# A nanobody against a clostridial sugar transporter subunit

A phenylalanine, the second of an adjacent pair near the end of a helix, was the most distinctive residue of this site: the starting nanobody touched both its side chain and its backbone. It belonged to the target, the PTS N-acetylglucosamine transporter subunit IIBC from Clostridium. Every structure and every statement about binding here came from computation, not from experiment.

Target sequence: MKVRKYLIISHNKLAEGMKNTVEFFSGENKELYFINCYIDNEPVGEKLKRFIQKLNYGDELIIFTDLIGGSVNQEAIKLLGQDKIHVISGFNLALVLEVLLLDKDSKLDEEIPLIVEKARKNICYMNTYKFEVEDED

Starting nanobody: QVQLQESGGGLVQPGGSLRLSCAASGSIKGIILMGWYRQAPGKQRELVAAITSNGNTDYADSVKGRFTISRDNAKNTVYLQMNSLKPEDTAVYYCTAFSVLDAREYWGQGTQVTVSS

Backbone model:
């Protein structure tokens, strides 16, 4: 049976912090995993390989990586030749939460680009942010 | 779009209790946080209580131990049980809901709570 799995992988404990924060809002998700890299002597590539080897045939995997072009991201994108693997860089809380809310039937290759574009637009420098509608209190 | 419908406000004597309800409807899938704000005449709105979809809560210091926020996920409804009410609790109480999918906070129309002899 197809299962959609989610992996947050980062330099240091950012991945663990994001999983904990997601669970704070939405509760435990047994298909949400994390890998903290550069906290021990095991290389990023070996940690990722070990996780991938545990996937069942037909599973979908969405990988959230921190810095685009960084070593964690570079190891993850080596997997892009495999069907059903999706990699996102530069995750934030809203992006992760939105991806987790996708229906299990959704087409990830159609939905993920839309969510990423929305997440990019919602990163704002609030000191110059312009609201489009005048509000009265 | 999310619609919030509050109920349960009214007039009560000091030391009394009220229970506010807020039912959420519409595009509720993205709601991750609900809560209550209040605004007294001439004052700014202040957070009273908040609850995440997982049930984690937070309270303003002025209401801790007297107010309890809770939720019924099946009905998409949050409640504010207000005990030991004081005159300074008099305000319009607004239900709020934050949707991560809509990237915005929705507000109810408010319900008046008046604590007076």

Residues were numbered sequentially along each chain, without an antibody numbering scheme. That phenylalanine was target F25, and the binder's CDR2 loop lay along the surrounding stretch, E23 to G27. CDR3 met a helical surface that included target A94, L97, E98, L101 and K118. CDR1 reached both areas, touching target F25, L101 and D103. Each step altered the working design, meaning the best binder so far, and was judged against it.

## CDR2 and CDR3 on the target's helices

Step 1 made the change N56→S in CDR2, where the asparagine had rested against target F24 and hydrogen-bonded to its backbone. Computed binding went down, and N56 stayed. The variant could not be placed reliably on the target, so its contacts were unknown. Serine may have been too short to reach the backbone as the amide had.

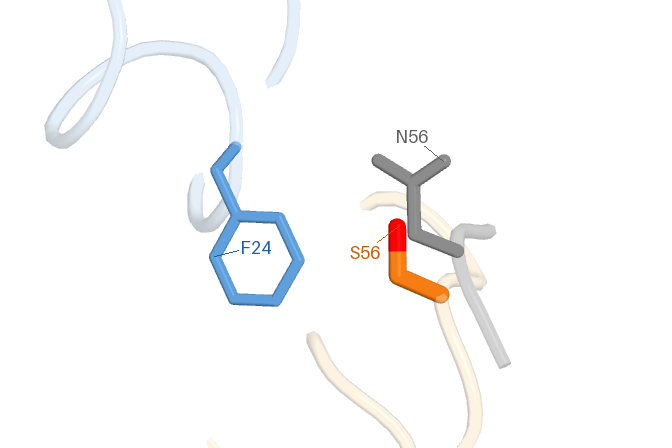
Binder N56→S beside target F24, with the old side chain in gray, the new one in orange and the target in blue. Each close-up shows one of several predicted models, with close polar atoms joined by dashes; only those that persist from model to model count as bonds in the text.

Step 2 tried A103→Y in CDR3, replacing an alanine that only grazed target N122. The predicted effect was positive, and Y103 entered the working design. The tyrosine lay against target A94, E98, K118 and N122 and formed a hydrogen bond with E98. Its ring probably covered a surface between helices that a methyl group had left open.

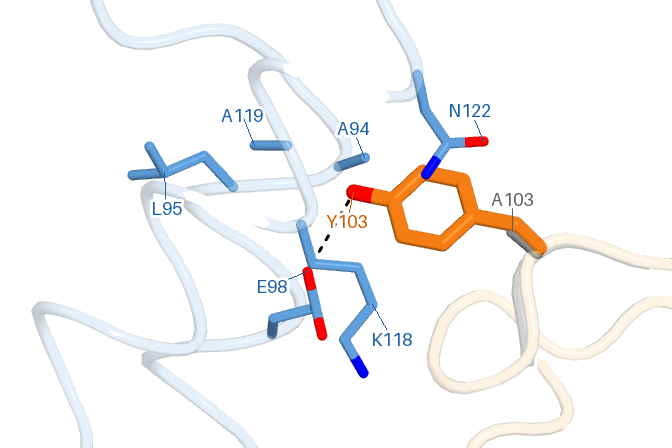
Binder A103→Y among target A94, L95, E98, K118, A119 and N122.

In step 3, S53→K altered a CDR2 residue whose backbone was hydrogen-bonded to that of target F25. Computed binding hardly moved, and the change was not adopted. Lysine made the same bond, which likely explained the result, since a contact between main chains can survive a very different side chain.

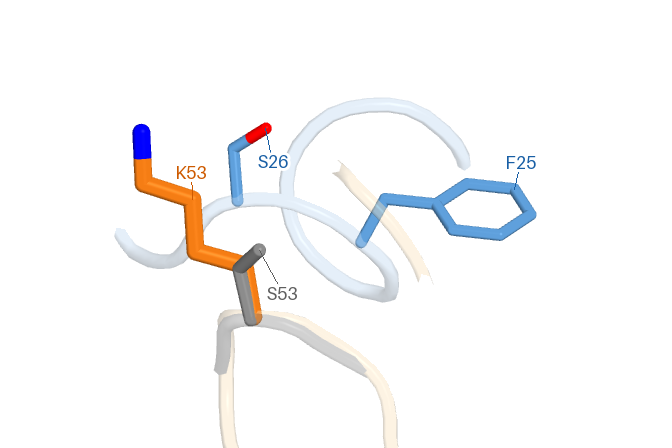
Binder S53→K next to target F25 and S26.

## The loops around F25 and the neighboring surface

Step 4 combined I32→M in CDR1, T52→F in CDR2 and R104→N in CDR3. Binder I32 had leaned on target F25, T52 had touched both phenylalanines and hydrogen-bonded to the F24 backbone, and R104 had formed a salt bridge with target D137. The variant came out far behind in the prediction and was dropped. No dependable model of the complex emerged. A bulky ring in place of the small, hydrogen-bonding threonine was a plausible cause, but the three changes could not be separated.

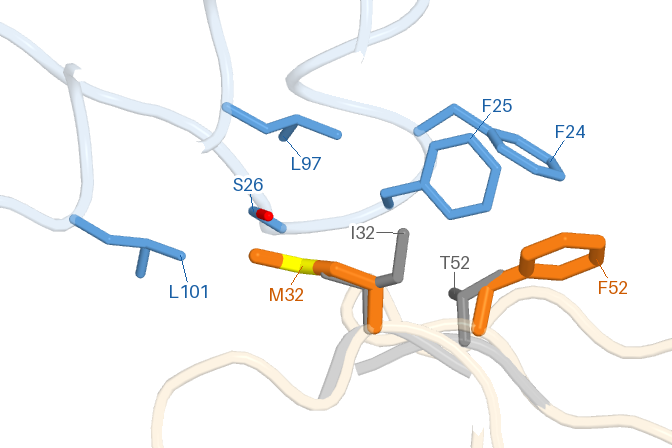
Binder T52→F and I32→M, laid onto the earlier design's pose, near target F24, F25, S26, L97 and L101.

Step 5 brought together G30→Y in CDR1 with S53→K and N54→A in CDR2. Binder G30 had just brushed target L101, while S53 and N54 both made main-chain hydrogen bonds with target F25. N54 had also bonded to the backbone of target E23 and touched S26 and G27. The combination was computed to be favorable, and all three changes were carried forward.

Binder Y30 now lay against target E98 and L101. K53 and A54 kept the bonds to target F25, and A54 still touched S26, although the E23 and G27 contacts disappeared. Elsewhere, binder L101 no longer rested on target E98 and L101, and binder Y103 lost its hydrogen bond to E98. The new aromatic contact may have outweighed those losses, though this step alone could not assign the credit.

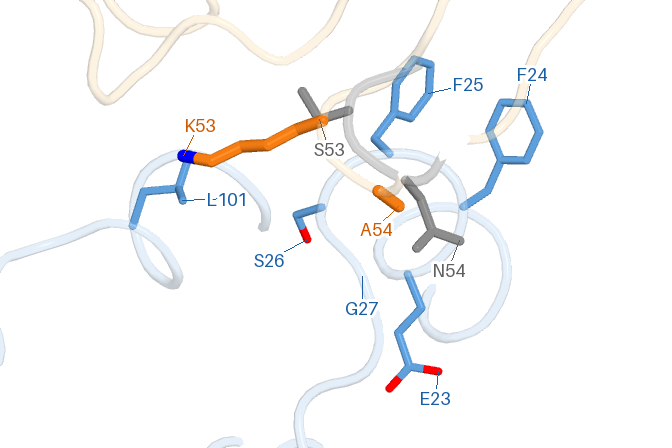
Binder N54→A and S53→K with target E23 through G27 and L101.

## The helical surface under CDR3 and CDR1

Step 6 tested Y103→T, at a tyrosine that spanned target A94, K118 and N122. The variant was expected to be a weaker binder, so Y103 remained. Threonine touched and hydrogen-bonded to target N122 but reached neither of the other residues, and binder V100 lost its contact with target A94. A local polar bond apparently could not replace the ring's broad coverage.

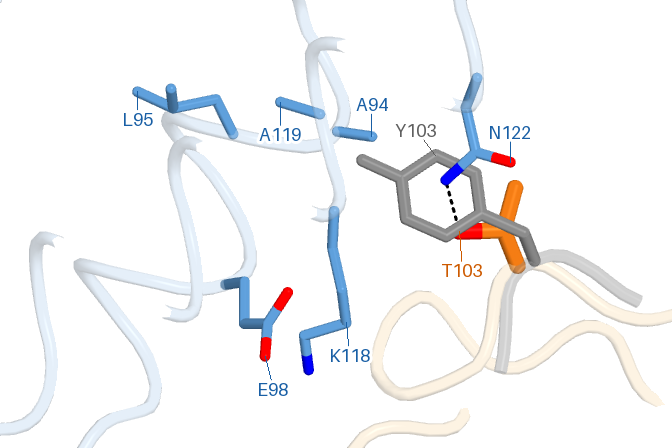
Binder Y103→T facing target A94, K118, N122 and their neighbors.

The change in step 7 was Y30→I, where the ring had lain on target E98 and L101. Computed binding went down sharply, and the tyrosine was kept. Isoleucine made only glancing contact with target L101. Binder K29 also lost its packing and backbone hydrogen bond with that residue, although binder L101 regained contact with target E98. The shorter, branched side chain probably both fell short of the helix and disturbed its CDR1 neighbor.

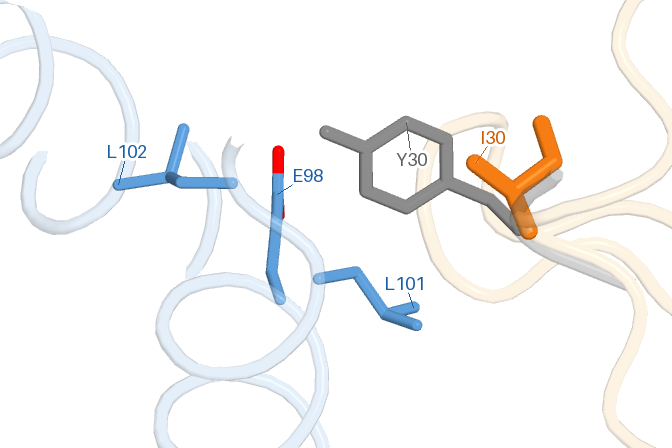
Binder Y30→I near target E98, L101 and L102.

Step 8 made the change R104→A in CDR3. By then the arginine had no persistent contact with the target, despite its earlier salt bridge with D137. The predicted effect was neutral, and R104 was left in place. Alanine made no lasting contact either, suggesting that this side chain contributed little to the interface.

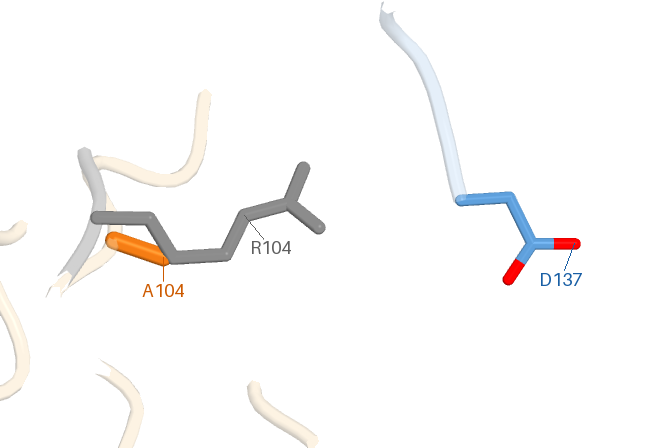
Binder R104→A shown with target D137.

In step 9, F98→Y added a hydroxyl to a CDR3 residue that had no stable partner on the target. This variant came out ahead in the prediction and became the working design. Binder Y98 had no such partner either, so the contacts did not explain the gain. An influence on the loop's own shape was one possibility.

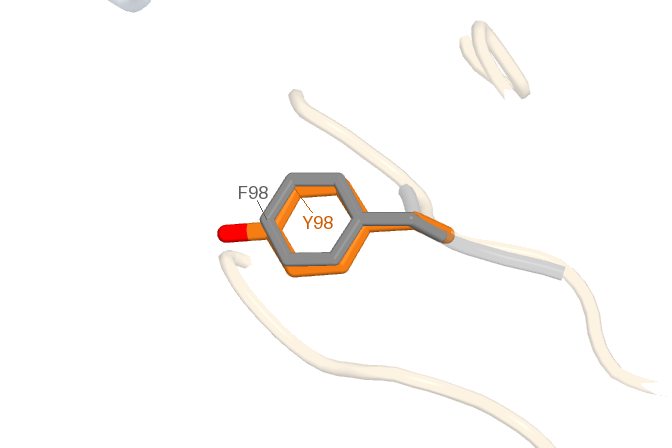
Binder F98→Y, with no target residue near enough to be drawn.

Step 10, Y103→G, removed the side chain that lay across target A94, K118 and N122. The change was computed to be unfavorable and was discarded. Glycine kept no consistent contact with the target. As with threonine, the likely cost was the surface left uncovered, perhaps along with a more flexible loop.

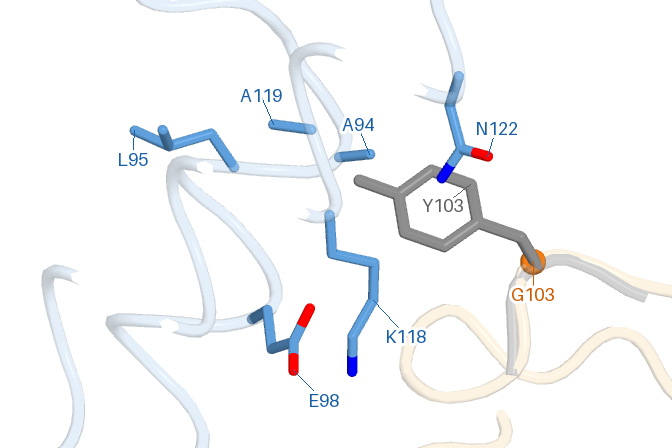
Binder Y103→G opposite target A94, K118, N122 and nearby residues.

Step 11 altered all three loops with I32→V, N56→R and Y103→S. Binder I32 had touched target F25, N56 had contacted target F24 and bonded to its backbone, and Y103 had covered target A94, K118 and N122. The predicted effect was strongly negative, and none of the changes was kept.

The nanobody shifted on the target. V32 still touched target F25, and R56 touched F24 without the hydrogen bond. S103 offered only a hydrogen bond to target N122, and binder V100 came away from target A94. Single changes at binder positions 56 and 103 had each lowered computed binding, so both may have contributed here.

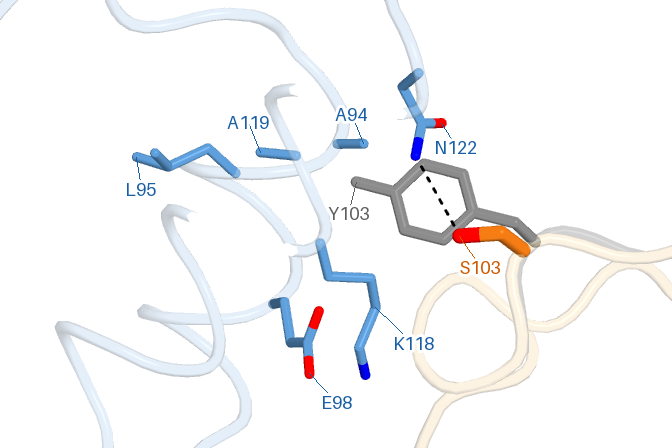
Binder Y103→S with target A94, L95, E98, K118, A119 and N122.

Step 12 introduced V100→Y in CDR3, where valine had nestled against target A94 and L97. The result was expected to be a much weaker binder, and V100 stayed. Tyrosine touched target L97, E98 and L101 but no longer A94. The ring was probably too large for the valine's small nonpolar niche and extended toward a surface already used by binder Y30.

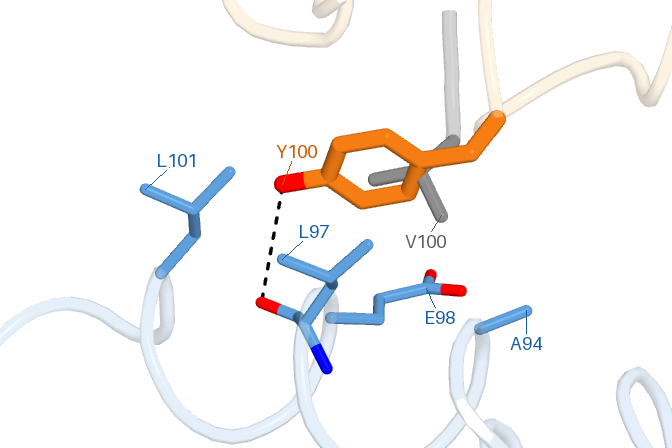
Binder V100→Y beside target A94, L97, E98 and L101.

## Around target E98 and L101

In step 13, Y30→V replaced the CDR1 ring that rested on target E98 and L101. The variant came out behind in the prediction and was set aside. Like isoleucine, valine only skimmed target L101. Being hydrophobic was apparently not enough at a position where the side chain also had to reach across to the helix.

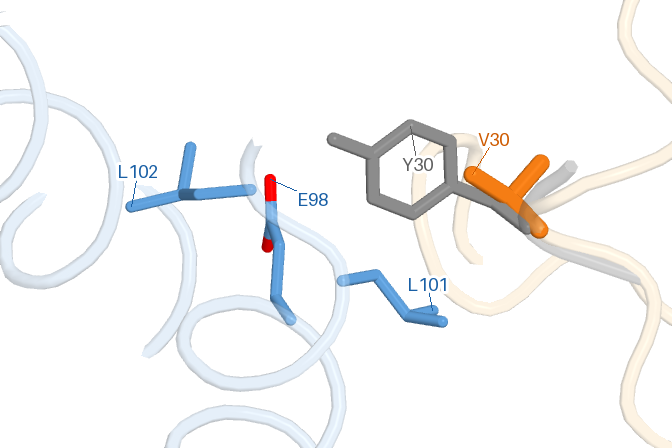
Binder Y30→V alongside target E98, L101 and L102.

Step 14 made the change L101→R in the binder's CDR3. The leucine's remaining contact had been a hydrogen bond from its backbone to target K118. Computed binding went up, and R101 joined the working design. Arginine preserved that bond, lay against target E98 and formed salt bridges with target E98 and E111. Pairing a long, positive side chain with these glutamates probably outweighed any repulsion from the nearby positive charge of target K118.

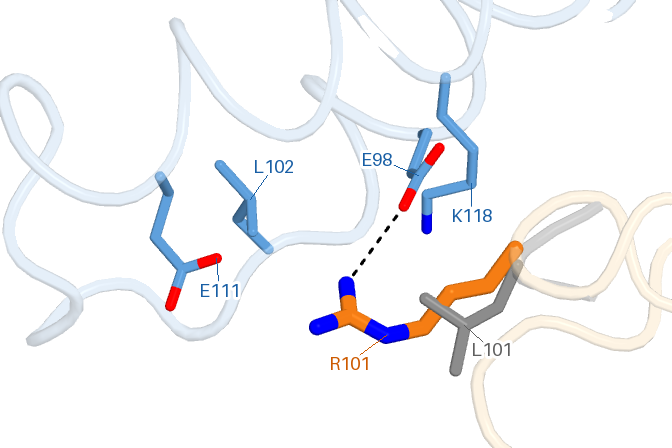
Binder L101→R among target E98, L102, E111 and K118.

Step 15 tried Y30→L, again at the tyrosine contacting target E98 and L101. The predicted effect was negative, so Y30 was retained. Leucine touched both target residues, but the salt bridge between binder R101 and target E98 disappeared. Reach alone therefore seemed insufficient. The flat ring may have fitted the surface better and helped hold the glutamate where the arginine could meet it.

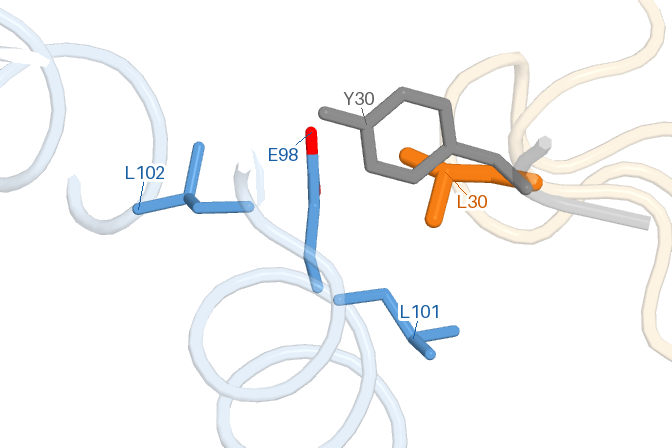
Binder Y30→L with target E98, L101 and L102.

## The flanks of the site

Step 16 combined T52→A, A54→Y and Y103→N. Binder T52 had contacted target F24 and F25 and bonded to the F24 backbone. A54 had touched target S26 and made a main-chain bond with F25, while Y103 had lain on target A94, K118 and N122. The set was computed to be highly unfavorable and was rejected. Its position on the target was too uncertain for contacts to be read. Loss of the threonine hydroxyl, crowding at binder position 54 and loss of the CDR3 ring were all possible causes.

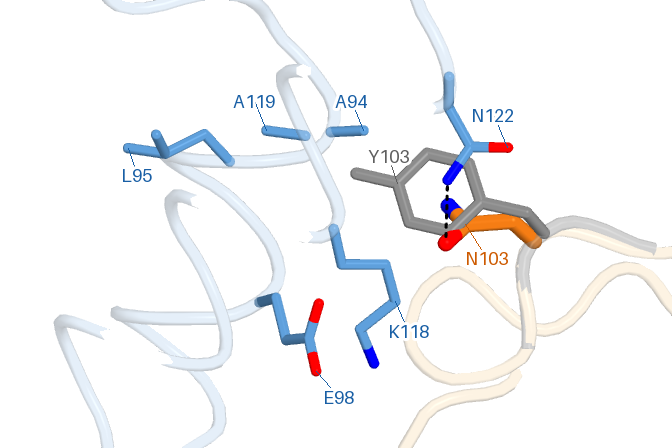
Binder Y103→N near target A94, K118, N122 and surrounding residues.

Step 17 tested K29→V in CDR1. The lysine had hydrogen-bonded to the backbone of target L101, touched L102 and formed a salt bridge with D103. The two designs came out about level in the prediction, and K29 stayed. Valine merely brushed target L101, and binder A54 lost its contact with target S26. The contacts did not explain why so little changed, though polar interactions exposed to water often bring little net benefit.

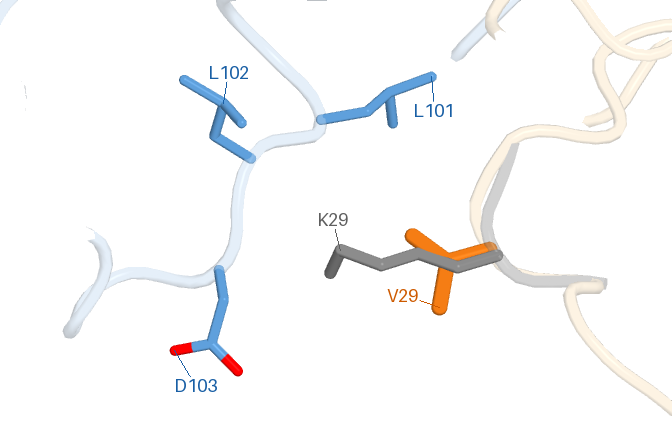
Binder K29→V next to target L101, L102 and D103.

## The interface as a whole

The best design overall was the working design from step 14. It carried G30→Y, S53→K, N54→A, F98→Y, L101→R and A103→Y. It was expected to be a much stronger binder than the starting nanobody, and its interface was modelled with confidence.

Final nanobody: QVQLQESGGGLVQPGGSLRLSCAASGSIKYIILMGWYRQAPGKQRELVAAITKAGNTDYADSVKGRFTISRDNAKNTVYLQMNSLKPEDTAVYYCTAYSVRDYREYWGQGTQVTVSS

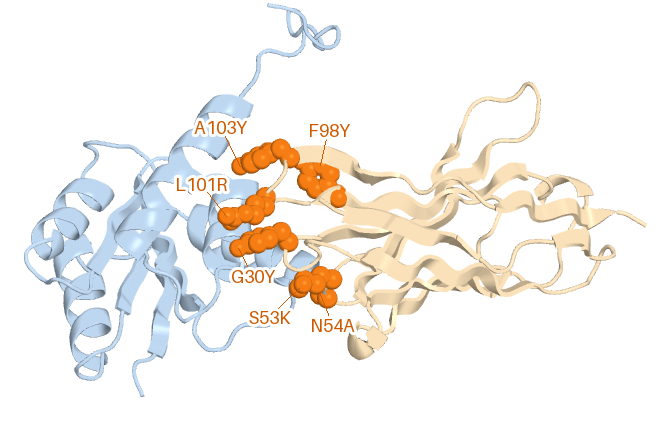
The whole final complex, with the target in pale blue, the binder in pale orange and the side chains that differ from the start as orange spheres.

On the target's helical surface, the predictions favored tyrosine at binder position 30, over target E98 and L101, and at position 103, across target A94, K118 and N122. They preferred a compact valine to tyrosine at binder position 100, against target A94 and L97, and arginine to leucine at position 101, within reach of target E98 and E111. Tyrosine was also favored at binder position 98, for no reason visible in the contacts.

Around target F24 and F25, the favored designs kept the nonpolar binder residue I32, the hydrogen-bonding side chains of T52 and N56, and the main-chain bonds from positions 53 and 54. Support for I32 and T52 was less direct, because neither was changed alone. Binder positions 29, 53 and 104 tolerated the single changes tried.

The predictions argued against aliphatic side chains at binder position 30, small residues at 103, a bulky ring at 100 and shortening N56 to serine. Overall, they favored a binder that kept its hydrogen bonds to the phenylalanines' backbone, laid aromatic rings on the open helical surface and offered a positive charge to the neighboring glutamates.